# Tuning a minibinder against a DUF4352 domain from Streptomyces kronopolitis

The starting design was a 69-residue minibinder with three helices, sitting mostly against loops of a DUF4352 domain-containing protein from Streptomyces kronopolitis. All structures and binding outcomes here came from prediction, and none was measured.

Target sequence: MEPSETPAKTPLVAVGKSGTYTAEDSATHVKTKMQITLKDVRTVSPSEINTTSKPKGQFVVLTLTVKNIGNKDGGFHPYGLMKWEDTQTAEQDASTLEKTDVGQDIDATYRPGQNVTGDVVLDVPRMGGKVNFYDGLAAASLSFELPAD

Starting binder: SRYPENMSLSVEEIIEVAKEVLGPDNFSERDLKEFLMEARKEKGRGDITYREFAEEVIPEFLEWRRRNQ

A model of the two together, with the target as the first chain:
Amino acid sequence: MEPSETPAKTPLVAVGKSGTYTAEDSATHVKTKMQITLKDVRTVSPSEINTTSKPKGQFVVLTLTVKNIGNKDGGFHPYGLMKWEDTQTAEQDASTLEKTDVGQDIDATYRPGQNVTGDVVLDVPRMGGKVNFYDGLAAASLSFELPAD
Amino acid sequence: SRYPENMSLSVEEIIEVAKEVLGPDNFSERDLKEFLMEARKEKGRGDITYREFAEEVIPEFLEWRRRNQ
């Protein structure tokens, strides 16, 4: 009997904690370990981030520190690839085009040892639940816990 | 140009290439970002090589833009 492949359990990252995932370059198939620290989660109004756009639910900002802890270039590309769910709500898109005025753009390719802190603005129905980040696999590469109100 | 054919591009590098290819006044950065976000959702991943961008993404974006003008 051949062993079946066991689905990898997606790490769940709470505020103040870090998780790792393996980034894979789609052209070269080079794999690099990336570390993401969830520094903060907060709700914001449109005016707090200088936008006239209205969220479908509410804007939530994740402050992330992204670090390439491998020895090859690796990407972190959250833009368009973050989805929210909780125990009562099926997974749905949470990505926005919004930015805050602080930090660097974290949607990038990172050289070994490179370390950047910046914000991701999400649109979610409510606080709580988790945000799943996808990077080319069927399963999420990391999940980020949103604190309950 | 300055990007190796198989180099993966960040969002900012994608915008820079688009400015060089299309001209900075000839497209909306917000429209391109919206298009890229939707393309990433369909593919399930966000990395794009220079070759993919030049050969596939720019023509698709231009066609999408033409339909929406």
């Amino acid at each position: 009997m051949e062993p079946s492949e066991t689905p990898a359990k997606t790490p769940l990252v709470a505020v103040g904690k870090s998780g790792t995932y393996t980034a894979e370059d789609s052209a070269t198939h080079v794999k690099t370990k990336m570390q993401i620290t969830l520094k903060d989660v907060r709700t914001v109004s449109p005016s707090e981030i200088n936008t006239t756009s209205k969220p479908k639910g509410q804007f939530v900002v994740l402050t992330l520190t992204v670090k390439n802890i491998g020895n090859k270039d690796g990407g972190f590309h959250p833009y368009g690839l973050m989805k929210w769910e909780d125990t009562q709500t099926a997974e749905q898109d949470a990505s926005t085009l919004e930015k805050t005025d602080v930090g660097q753009d974290i949607d990038a390719t990172y050289r070994p040892g490179q370390n950047v802190t910046g914000d991701v603005v999400l649109d979610v129905p409510r606080m709580g639940g988790k945000v799943n980040f996808y990077d080319g696999l069927a399963a999420a590469s990391l999940s980020f816990e949103l604190p309950a109100d | 140009s300055r990007y190796p054919e198989n180099m993966s591009l960040s969002v900012e590098e994608i915008i820079e290439v688009a400015k060089e290819v299309l001209g900075p006044d000839n497209f909306s950065e917000r429209d391109l970002k919206e298009f890229l976000m939707e393309a990433r959702k369909e593919k399930g991943r966000g990395d794009i090589t220079y070759r993919e961008f030049a050969e596939e993404v720019i023509p698709e974006f231009l066609e999408w833009r033409r339909r929406n003008q």

The binder's helix 2 lay across the target's Tyr79, Gly80 and Leu81 and reached the stretch from Asp93 to Glu98. The start of helix 1 sat by the target's Asp105 and Asp107, and the loop after helix 2 met its Ser26 and Gly136. Each trial mutated the binder and was compared with the template, meaning the best design up to then.

## Charged side chains around the interface

Trial 1 was K41A. Lys41, on helix 2, had packed against the target's Gly80 and Asp93 and formed a salt bridge with the latter. Predicted binding was unchanged, and the template stayed. Alanine only grazed the target's Gly80 and Leu81, while the binder's Met37 and Arg45 picked up contacts that may have offset the lost bridge.

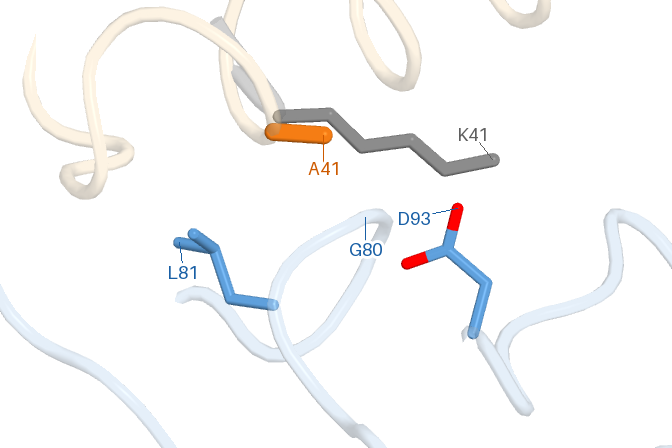
K41A near the target's Gly80, Leu81 and Asp93, with the old side chain gray, the new one orange and target residues blue. The close-ups each come from a single predicted structure, whose polar contacts are dashed; a bond that most other predictions lack is treated as absent in the text.

Trial 2 made E12K in helix 1, where Glu12 had sat close to the like charge of the target's Asp105. The variant ranked higher and became the template. Lys12 made no lasting contact, so relief of repulsion was the likeliest explanation. Next door, the binder's Val11 gained a backbone hydrogen bond with the target's Asp107.

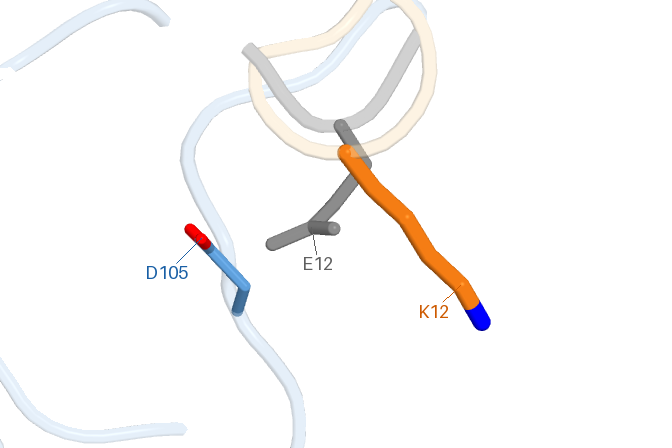
E12K beside the target's Asp105.

In trial 3, R45Y replaced a loop arginine that rested on the target's Ser26 and Gly136. The ranking held about level, so Arg45 stayed. Tyrosine covered the same residues, suggesting that positive charge mattered little here.

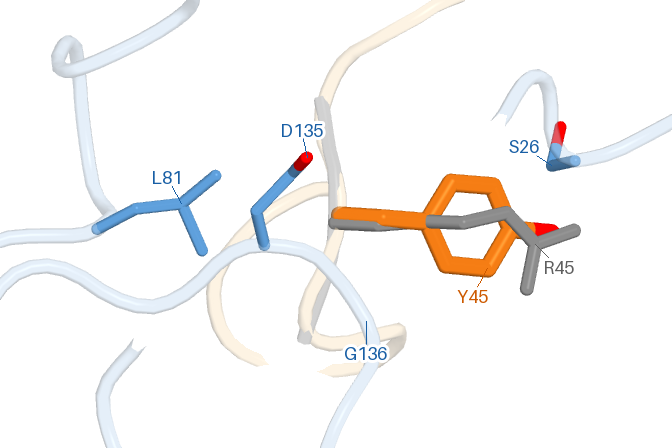
R45Y with the target's Ser26, Leu81, Asp135 and Gly136.

## Helices 1 and 2

Trial 4 combined V11E/M37W. Val11 had touched the target's Tyr79 and Asp107, and Met37 had lain across its Tyr79, Gly80 and Ser95 through Leu97. Predicted binding was sharply reduced, and both mutations were dropped. The model could not place the binder reliably. Glutamate may have repelled Asp107, or tryptophan may have been too bulky, but the pair could not be separated.

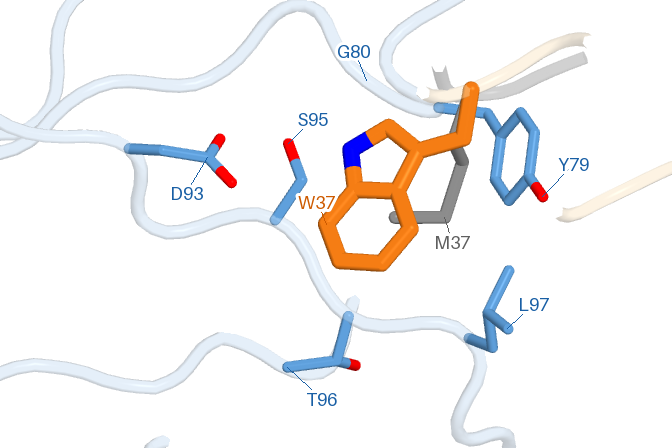
M37W among the target's Tyr79, Gly80, Asp93, Ser95, Thr96 and Leu97.

Trial 5, K41I, put a branched hydrophobic residue in place of the lysine paired with the target's Asp93. It ranked worse and was discarded. Isoleucine still packed on the target's Gly80 and Asp93 but could form no salt bridge. Since alanine had been tolerated, the missing charge was at most a partial explanation.

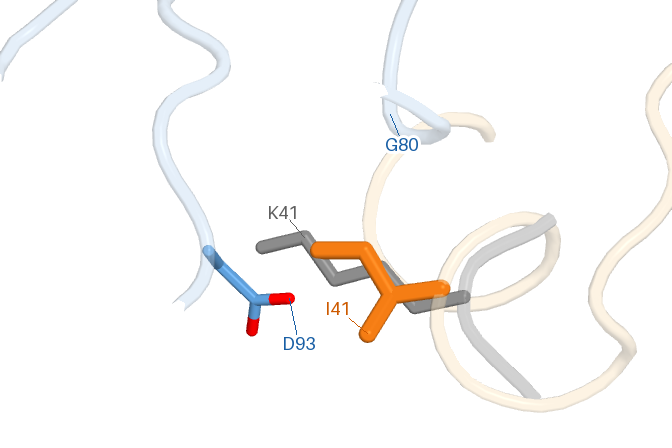
K41I against the target's Gly80 and Asp93.

Trial 6 introduced L22I in helix 1, where Leu22 had no persistent contact with the target. Predicted binding improved, making this the new template. Ile22 stayed out of the interface too, so the contacts did not explain the gain, though a change in the binder's own packing was possible.

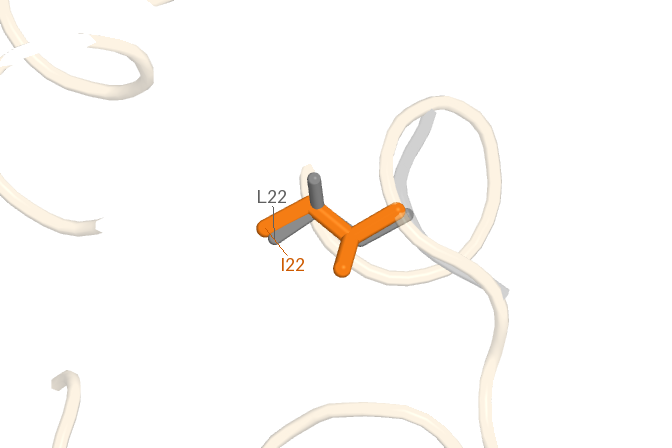
L22I, with no target residue near enough to draw.

## Helix 2 and its neighboring loops

Trial 7 paired R40N/R45Y. Arg40 had packed on the target's His77, Tyr79 and Leu81, hydrogen-bonded to the Tyr79 backbone and formed a salt bridge with Asp107, while Arg45 lay on the target's Ser26 and Gly136. The variant ranked far lower and was set aside. No dependable binding pose emerged. R45Y alone had been neutral on an earlier template, which pointed to R40N: asparagine lacks both the reach and the charge of arginine.

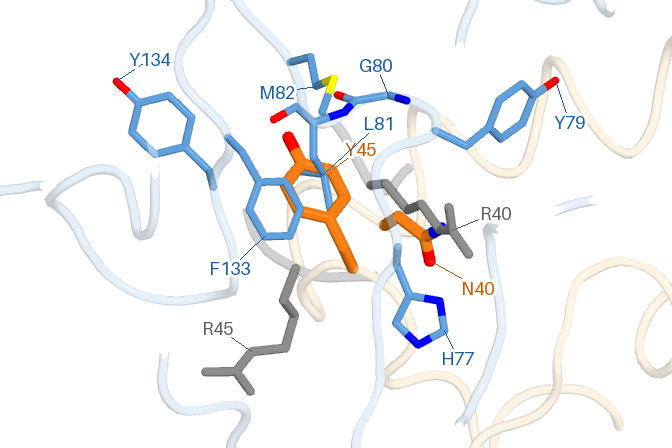
R40N/R45Y laid onto the earlier design's pose, near the target's His77, Tyr79 to Met82, Phe133 and Tyr134.

Trial 8 was S8T/R40K. Ser8 had hydrogen-bonded to the target's Asp25 and, through its own backbone, to Thr109, while Arg40 linked the target's Tyr79 region to Asp107. The pair was predicted to destabilize the complex strongly and was not kept. Both new side chains merely brushed the target, and the binder's Ser10 lost its hydrogen bond to the target's Thr109 backbone. Lysine keeps the charge but lacks arginine's flat, multi-donor tip, which may have mattered, although threonine's extra methyl could also have contributed.

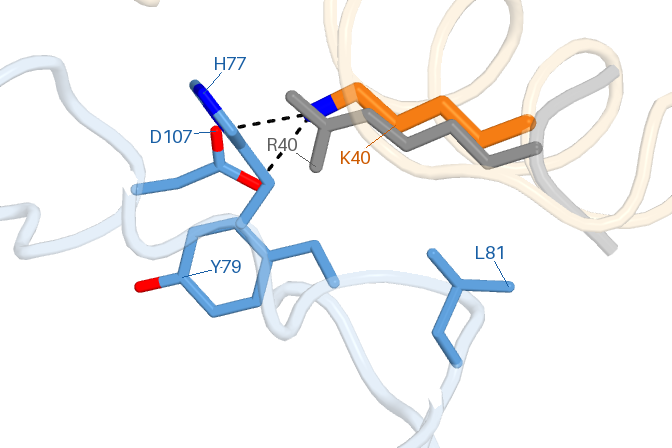
R40K with the target's His77, Tyr79, Leu81 and Asp107.

Trial 9 applied K41A to the template now carrying E12K/L22I, where Lys41 still met the target's Gly80 and Asp93. This time predicted binding was reduced, and lysine stayed. Alanine came only into faint contact with the target's Gly80, Leu81, Lys83 and Asp93, and the compensating contacts of trial 1 did not appear as gains. The salt bridge seemed useful, but its value apparently depended on the rest of the design.

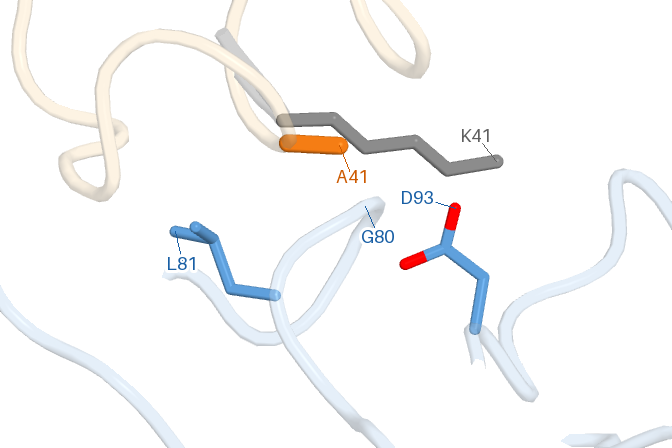
K41A near the target's Gly80, Leu81 and Asp93.

Trial 10 made G44V in the loop after helix 2, where Gly44 shared a backbone hydrogen bond with the target's Gly136. The design ranked much worse and was rejected. Its placement on the target became uncertain. Glycine can adopt backbone angles that valine resists and needs no side-chain room, and either property could have supported this close approach.

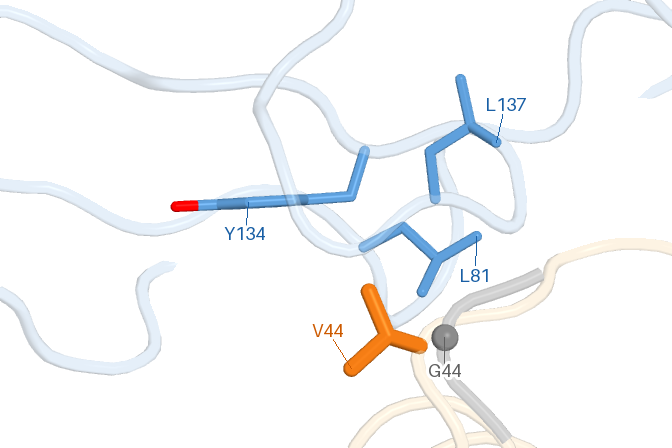
G44V beside the target's Leu81, Tyr134 and Leu137.

Trial 11, M37F, swapped the methionine spanning the target's Tyr79, Gly80, Ser95 and Leu97 for an aromatic ring. Predicted binding was greatly reduced, so Met37 remained. Phenylalanine kept those contacts and added the target's Thr96. Elsewhere, however, the binder's Ser10 and Val11 lost their hydrogen bonds to the target's Thr109 and Asp107, and its Arg30 came off the target's Leu97. The rigid ring probably shifted the binder where flexible methionine had fitted.

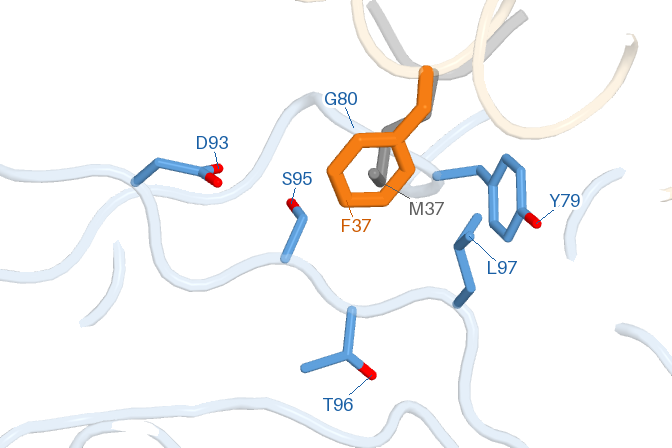
M37F among the target's Tyr79, Gly80, Asp93, Ser95, Thr96 and Leu97.

## The start of helix 1 and the Ser26 edge

Trial 12 combined V11L/K43I. Val11 had packed on the target's Asp107 and bonded to its backbone, whereas Lys43, on helix 2, had no regular target contact. The pair was predicted to stabilize the complex, and both mutations entered the template. Leu11 kept valine's contacts and Ile43 made none, while the binder's Arg45 traded packing on the target's Gly136 for a hydrogen bond to Ser26. Leucine's greater preference for helices may have helped, but neither mutation could be credited alone.

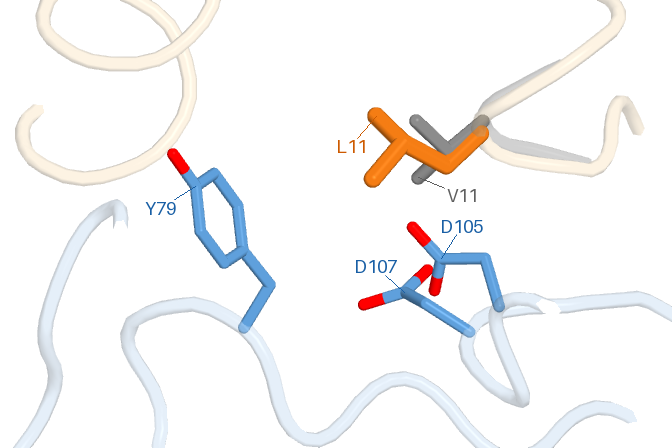
V11L with the target's Tyr79, Asp105 and Asp107.

Trial 13, E13Q, neutralized a helix 1 glutamate that stood clear of the target. The ranking was essentially the same, and Glu13 was retained. Glutamine made no steady contact either. Unlike position 12, this one had shown no like-charge neighbor on the target, so there was probably little repulsion to relieve.

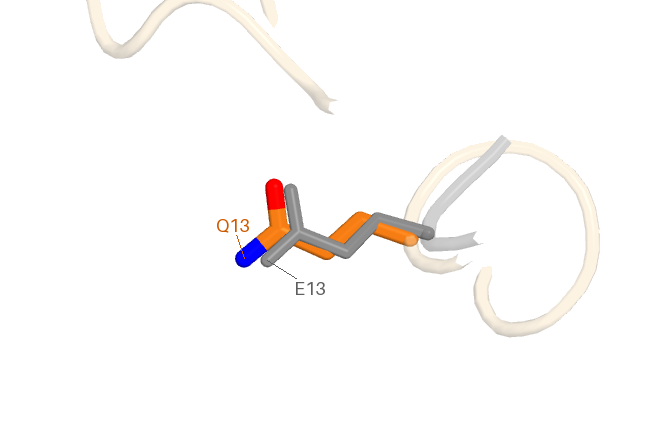
E13Q, with no target residue close enough to show.

Trial 14 was L11F, at the leucine that packed on and backbone-bonded to the target's Asp107. It ranked far lower, leaving Leu11 in place. Phenylalanine kept those contacts and reached the target's Tyr79, but the binder's Lys33 and Arg40 lost their packing on that tyrosine, and Ser10 lost its bond to the target's Thr109. With the binder's Lys33 and Glu34 now touching the target's Leu97, the ring seemed to have displaced helix 2.

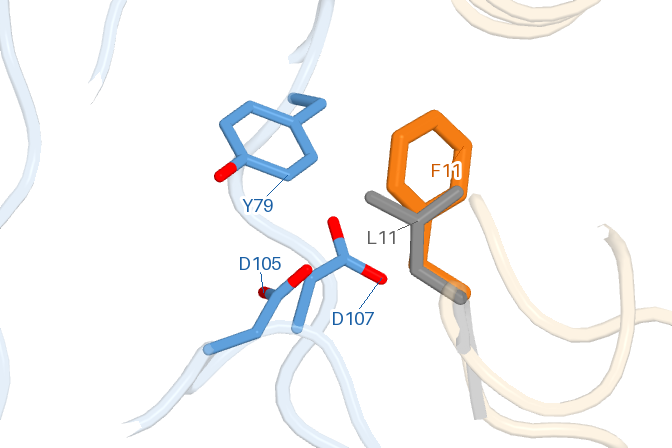
L11F with the target's Tyr79, Asp105 and Asp107.

Trial 15 joined L11A/D47T. Leu11 had sat on the target's Asp107, and Asp47 had hydrogen-bonded to the side chain and backbone of the target's Ser26, close to the like-charged Asp25. Predicted binding was heavily reduced, and neither mutation was carried forward. Ala11 scarcely reached the target and lost the backbone bond, while Thr47 kept only the side-chain bond to Ser26. The binder's Lys33 and Arg40 again left the target's Tyr79, and Ser10 again lost its bond. These losses apparently outweighed any relief of repulsion, though each mutation's share was unclear.

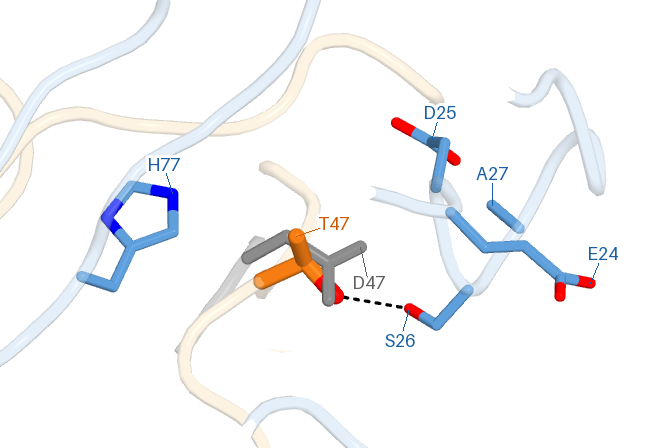
D47T near the target's Glu24, Asp25, Ser26, Ala27 and His77.

Trial 16 made R45L/E52M. Arg45 had packed on and hydrogen-bonded to the target's Ser26, and Glu52, in helix 3, had just grazed the target's Ala27. The variant ranked worse, so the template stood. Leu45 made only glancing contacts and Met52 had no consistent ones. Leucine may have covered this edge less well than arginine or tyrosine, but E52M could equally have been responsible.

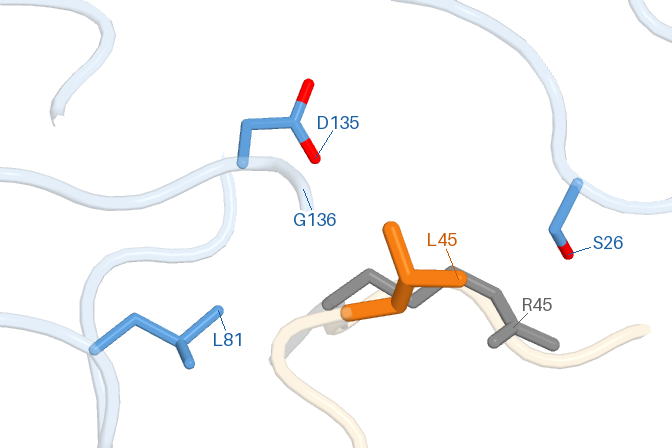
R45L with the target's Ser26, Leu81, Asp135 and Gly136.

## The whole interface

The best design came from trial 12 and carried V11L/E12K/L22I/K43I. It ranked far higher than the start, with a confidently predicted interface.

Final binder: SRYPENMSLSLKEIIEVAKEVIGPDNFSERDLKEFLMEARKEIGRGDITYREFAEEVIPEFLEWRRRNQ

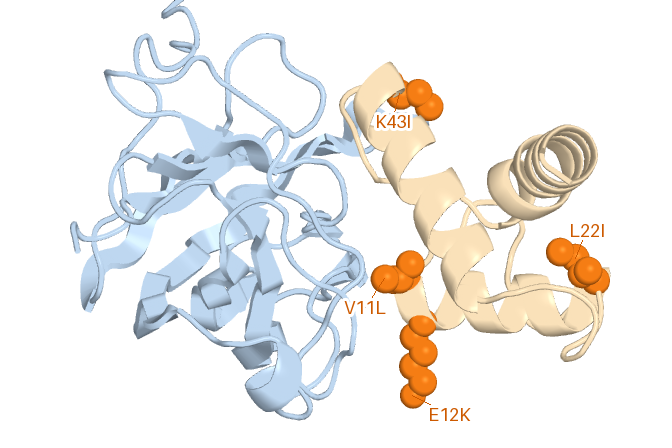
The final complex, with the target pale blue, the binder pale orange and side chains changed from the start as orange spheres.

The predictions favored a helix laid over the target's Tyr79 to Leu81, with flexible methionine at binder position 37 and arginine at 40 reaching the target's Asp107. Lysine at 41, paired with the target's Asp93, was a milder, context-dependent preference. The binder's Arg30 bridged to the target's Glu98 and its Lys33 packed on Tyr79, though neither was varied.

At helix 1, the predictions favored a medium aliphatic residue at 11 and lysine over glutamate at 12, near the target's acidic Asp105. In the binder's loops, they favored glycine at 44 and accepted arginine or tyrosine at 45. Ser8 and Asp47 supplied hydrogen bonds worth preserving, although each was only changed as part of a pair.

The changes to avoid were aromatic rings at 11 or 37, a branched side chain at 44 and, probably, anything shorter than arginine at 40. Extra local contact did not pay in these models when it cost contacts elsewhere, especially the hydrogen bonds to the target's Asp107 and Thr109.